# Reading a minibinder's interface with an HMA domain

The surface covered by this binder consisted mainly of one helix and the loop after it, on an HMA domain-containing protein. Small alanines and a leucine gave the helix a nonpolar face, bordered by charged side chains. An 86-residue minibinder lay against it, using its third and fourth helices.

Target sequence: MIRFSVPDMNCGHCTASIEKAIVTIDPHATVTCDLTARSVEVDSALDESALKAAILDAGYGSERQT

Starting binder sequence: SPEEEFVAAMKKFARFLESKGYREYAGLSDEEIVELVRSSPDEVSFVRKLRAVKDKYPDDPEADRLYEEVLIAAVELFLEIREERR

Folding the sequences together gives this model.
């Protein structure tokens, strides 16, 4: 499970776009977006770089949280 | 290396785009290709521009695949650049 900070994620359209981008690449992924924390948790076979690329494709920058 | 991977992915995408009539990235040197990333203010700005180009060819699986390869390599190159500048 990898968690990202996504500071510009501010609405339900934002979360839907991010979820779609990740699930399109990994249909078995579990994605949890938290609009209050501006965070995205992902349980996926994709590595960090691939997940960041998917979030970027959705239009958002991200930073891995430890 | 992240630079070599990005150059390779971007050259494939550039040749694809050129075959479709889009020549902005055609014939760029390795150094010019890396400069596309280094001159960008951030990852989002770079990807937004690239996605706008990819979206000219909707419903083309090859465009989607090449774009995705460029994105993954760009993420790794942006991380390397940030490490260089810390």
């Amino acid at each position: 499970m990898i968690r990202f900070s996504v500071p510009d994620m501010n609405c339900g359209h934002c979360t839907a776009s991010i979820e779609k981008a990740i699930v399109t690449i990994d249909p078995h992924a579990t994605v949890t977006c938290d609009l209050t924390a501006r965070s995205v948790e992902v349980d996926s076979a994709l590595d960090e770089s691939a997940l960041k690329a998917a979030i970027l494709d959705a239009g958002y920058g991200s930073e891995r949280q430890t | 290396s992240p630079e070599e991977e990005f150059v390779a992915a971007m050259k494939k995408f550039a040749r694809f785009l050129e075959s479709k009539g889009y020549r902005e990235y055609a014939g760029l040197s390795d150094e010019e290709i890396v400069e596309l990333v280094r001159s960008s203010p951030d990852e989002v700005s770079f990807v937004r521009k690239l996605r706008a180009v990819k979206d000219k060819y909707p419903d083309d699986p090859e465009a989607d695949r090449l774009y995705e390869e460029v994105l993954i390599a760009a993420v790794e190159l942006f991380l390397e650049i940030r490490e260089e500048r810390r």

Each variant added one mutation to the baseline, the best design up to that point, and was compared with it. All structures and binding effects described here came from computation, with no measurement behind them.

## Around target L56, A50 and G59

E43D, in binder helix 3, left computed binding about where it was. Both glutamate and the shorter aspartate rested against target L56, so this contact apparently did not need the extra methylene group. The baseline kept E43.

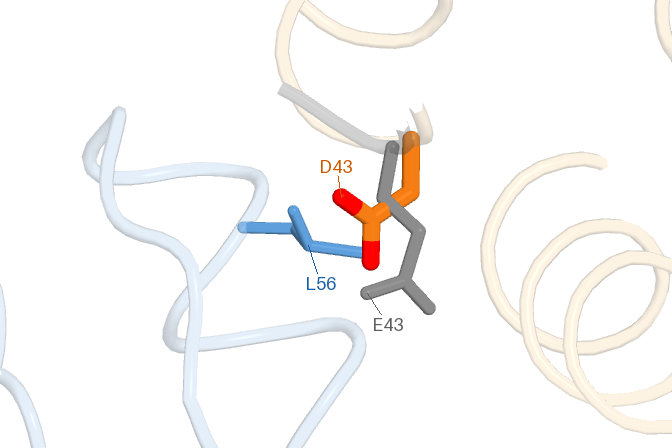
Binder mutation E43D beside target L56, with the old side chain in gray, the new one in orange and the target residue in blue. Only one of the repeated predictions is pictured each time, with dashes for its possible hydrogen bonds; the discussion ignores those that don't recur across predictions.

In helix 4, I72V was predicted to make little difference. Isoleucine had leaned on target A50, whereas valine only grazed target S49 and A53. The lost packing seemed to be worth little, and I72 stayed.

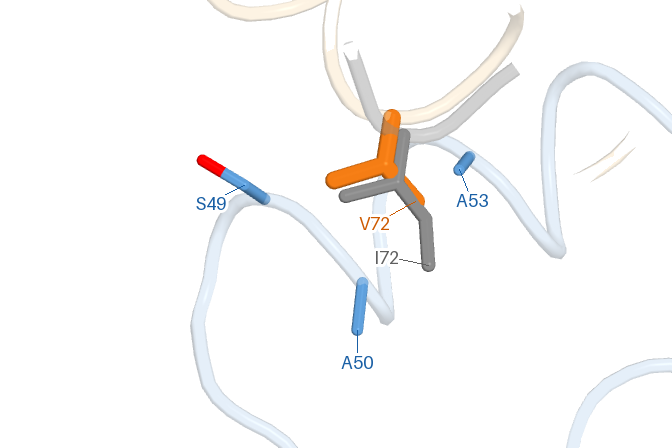
Binder mutation I72V with target S49, A50 and A53.

With R48A, in helix 3, computed binding held roughly steady. The arginine had only brushed target G59, and alanine made no lasting contact, which suggested that the long, charged side chain contributed little here. The baseline was unchanged.

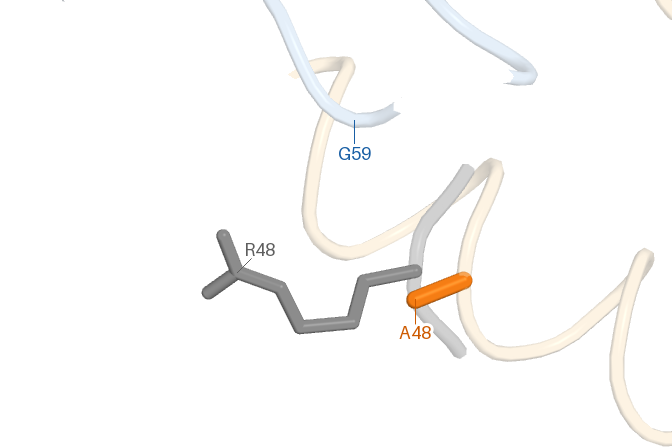
Binder mutation R48A near target G59.

## The charges at target D57 and K52

R51A, also in helix 3, was predicted to impair binding. Arginine had formed a salt bridge with target D57 and a hydrogen bond to its backbone. Alanine's methyl group could supply neither, and the variant could not be placed reliably on the target. R51, a likely polar anchor, was retained.

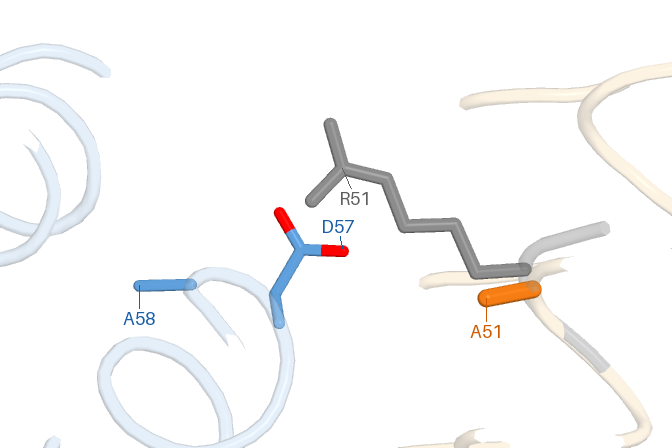
Binder mutation R51A with target D57 and A58.

Computed binding went up with L79E, in helix 4. Leucine had scarcely reached target K52, while glutamate formed a salt bridge with it. Trading an underused nonpolar group for a complementary charge probably explained the gain, and this variant became the baseline.

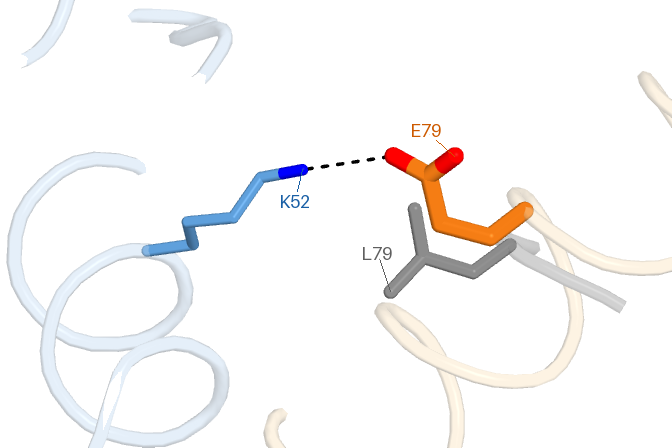
Binder mutation L79E beside target K52.

## The face of the target helix

V47F, in helix 3, sent computed binding down sharply. Valine had sat against target L56, but with phenylalanine no dependable arrangement of the complex emerged. The ring may have been too bulky for the space between the helices, although the uncertain structure could not confirm this. V47 stayed.

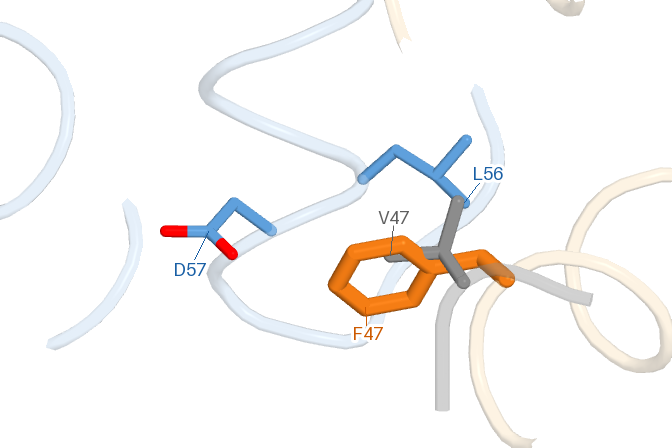
Binder mutation V47F with target L56 and D57.

E68F, in helix 4, was predicted to improve binding greatly. Glutamate had made only glancing contact with target I25, whereas phenylalanine settled against target I25, A50, A53 and A54. Alanines leave room for a large neighbor, and the ring plausibly buried a nonpolar patch that a carboxylate suited poorly. The baseline now carried L79E+E68F.

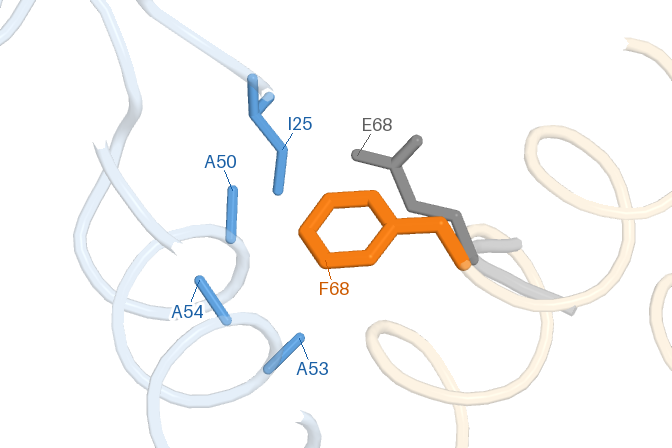
Binder mutation E68F with target I25, A50, A53 and A54.

Two turns along helix 4, V75S brought computed binding far down. Valine had fitted against target K52 and A53, but serine only skimmed K52, and binder F68 also lost its contact with target A54. The smaller, polar side chain probably left this spot underfilled, so the baseline kept valine.

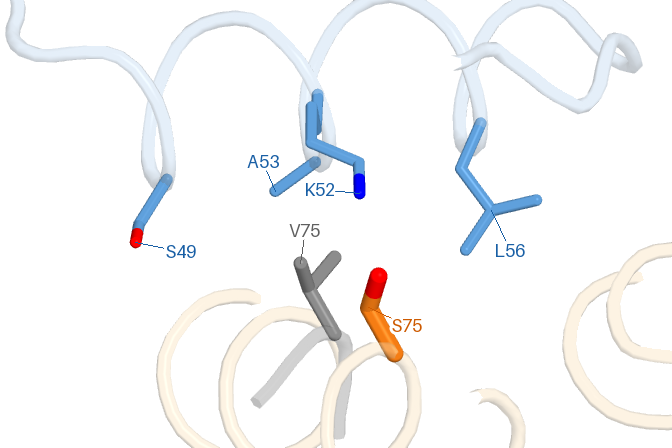
Binder mutation V75S with target S49, K52, A53 and L56.

Computed binding went down with F68Q. The ring's packing against target I25 and the alanines gave way to faint contacts with target I25 and D57. Since neutral glutamine also fell short, the advantage of phenylalanine seemed to involve its nonpolar surface, beyond simply removing a charge. F68 was kept.

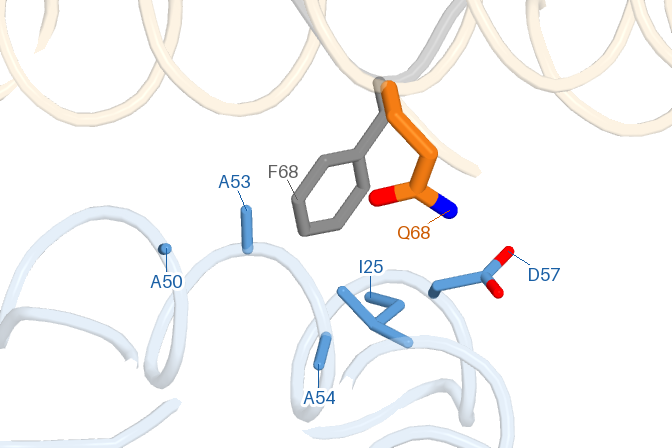
Binder mutation F68Q with target I25, A50, A53, A54 and D57.

V75T was predicted to impair binding severely and was set aside. Threonine lay against target K52 and A53 just as valine had, so the contacts did not explain the result. The two have nearly the same shape, but threonine carries a hydroxyl in place of a methyl, and shielding that group from water may have been costly.

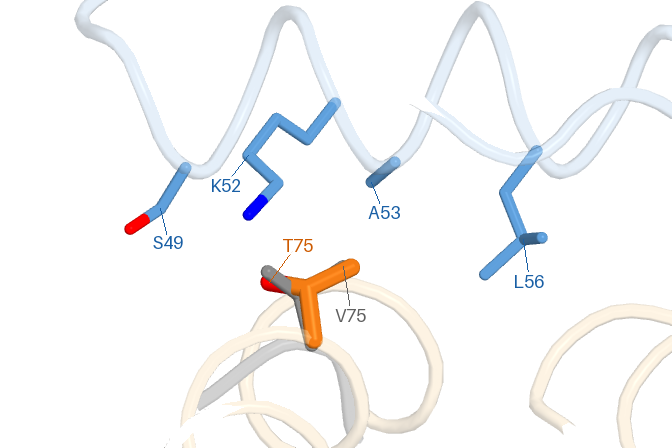
Binder mutation V75T with target S49, K52, A53 and L56.

L71E, in helix 4, drove computed binding steeply down. Leucine had nestled against target A53 and D57. Glutamate still touched D57 and hydrogen-bonded to its backbone, but it brought two negative charges together, and binder Y67 lost both its hydrogen bond and its packing with D57. Repulsion and these losses probably outweighed new contacts from binder V44 to target L56 and from binder I72 to target A53. L71 remained.

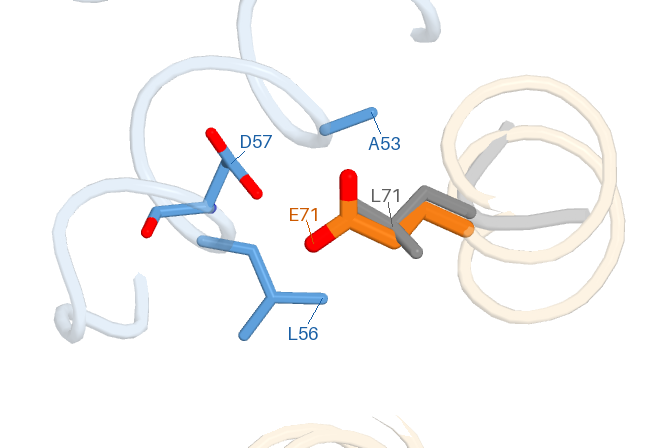
Binder mutation L71E with target A53, L56 and D57.

## The target loop at G59 and Y60

For V44H, in helix 3, the prediction was impaired binding. In the baseline, valine lay against both target G59 and Y60, while histidine kept only Y60. The larger, more polar ring perhaps fitted less closely against the loop, and it was not adopted.

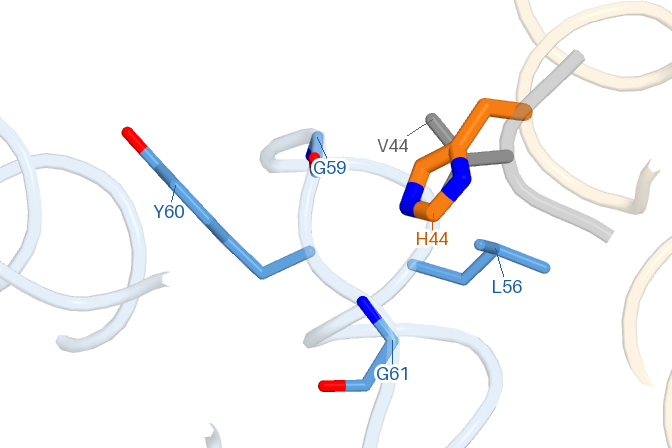
Binder mutation V44H with target L56, G59, Y60 and G61.

V44S took computed binding down as well. Serine gave up valine's packing against the loop and made only slight contact with target L56 and G59. With a larger and a smaller polar residue both behind valine, the site appeared to prefer a compact nonpolar group. V44 stayed.

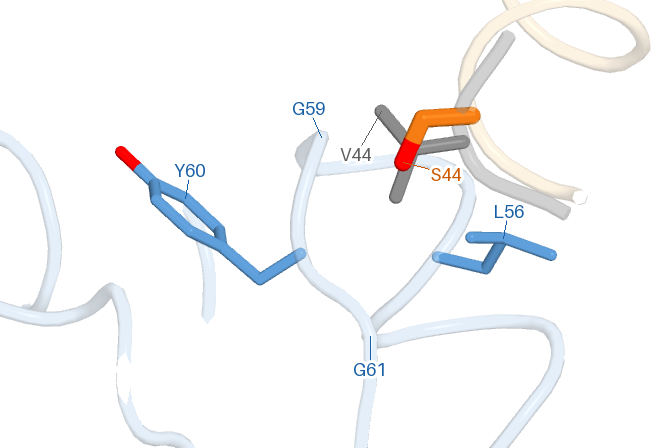
Binder mutation V44S with target L56, G59, Y60 and G61.

## Along target K52, A53 and L56

V75M was predicted to impair binding. Methionine preserved valine's contacts with target K52 and A53 and reached L56 too, while binder I72 picked up target S49. However, binder F68 lost target A54, and binder E76 lost the hydrogen bond it made to target S49 in the baseline. The longer side chain may have shifted how helix 4 sat, and it was not carried forward.

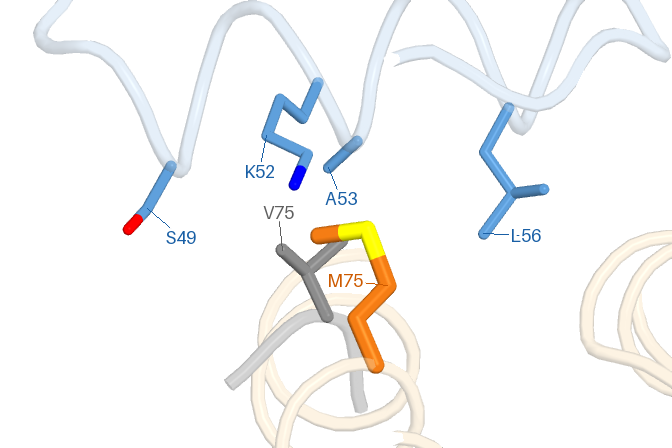
Binder mutation V75M with target S49, K52, A53 and L56.

With V75Q, computed binding also went down. Glutamine touched target K52, A53 and L56 and hydrogen-bonded to the A53 backbone. Meanwhile binder I72 exchanged target A50 for S49, and binder F68 and E76 suffered the same losses as with methionine. Added local contacts again seemed to come at the neighbors' expense, so V75 was retained.

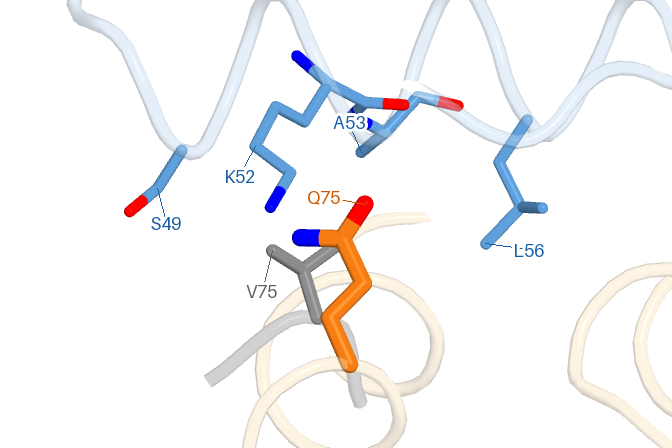
Binder mutation V75Q with target S49, K52, A53 and L56.

E43W, in helix 3, was predicted to impair binding greatly. Glutamate had rested on target L56, whereas the tryptophan variant had no well-defined position on the target. Because aspartate had been tolerated, either excess bulk or loss of the negative charge could have been responsible. E43 stayed.

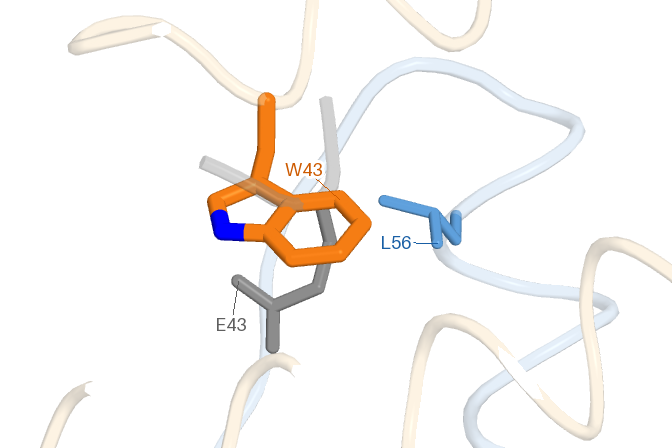
Binder mutation E43W beside target L56.

## The whole interface

The best design overall was L79E+E68F, with computed binding far above that of the start and a confidently predicted interface.

Final binder sequence: SPEEEFVAAMKKFARFLESKGYREYAGLSDEEIVELVRSSPDEVSFVRKLRAVKDKYPDDPEADRLYFEVLIAAVELFEEIREERR

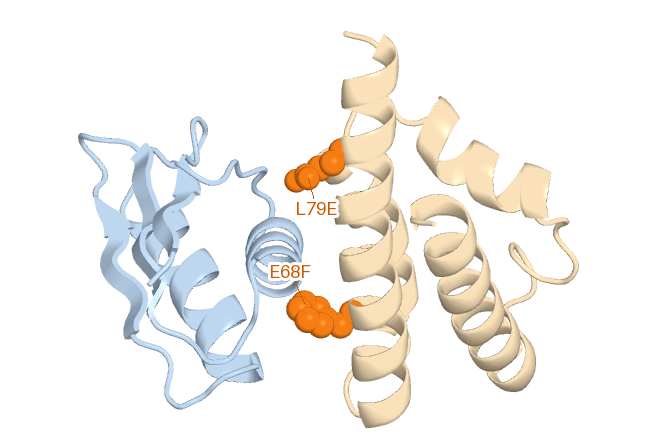
The whole final complex, with the target in pale blue, the binder in pale orange and the side chains changed by L79E+E68F as orange spheres.

Against this target, the predictions favored a closely fitted nonpolar center. On binder helix 4, that meant aromatic F68 over target I25 and the nearby alanines, L71 against target A53 and D57, and V75 against target K52 and A53. On helix 3, it meant compact V44 at the target loop and V47 at target L56. Around that center, they favored complementary polar groups: binder R51 and Y67 hydrogen-bonding to target D57, and acidic binder E79 pairing with target K52. Binder positions 43, 48 and 72 tolerated the smaller residues tried.

The predictions argued against bulky rings at binder positions 43 and 47, removal of the arginine at 51, a negative charge at 71, and polar replacements at 44, 68 and 75. Position 75 appeared especially exacting, favoring a side chain that was both valine-sized and nonpolar.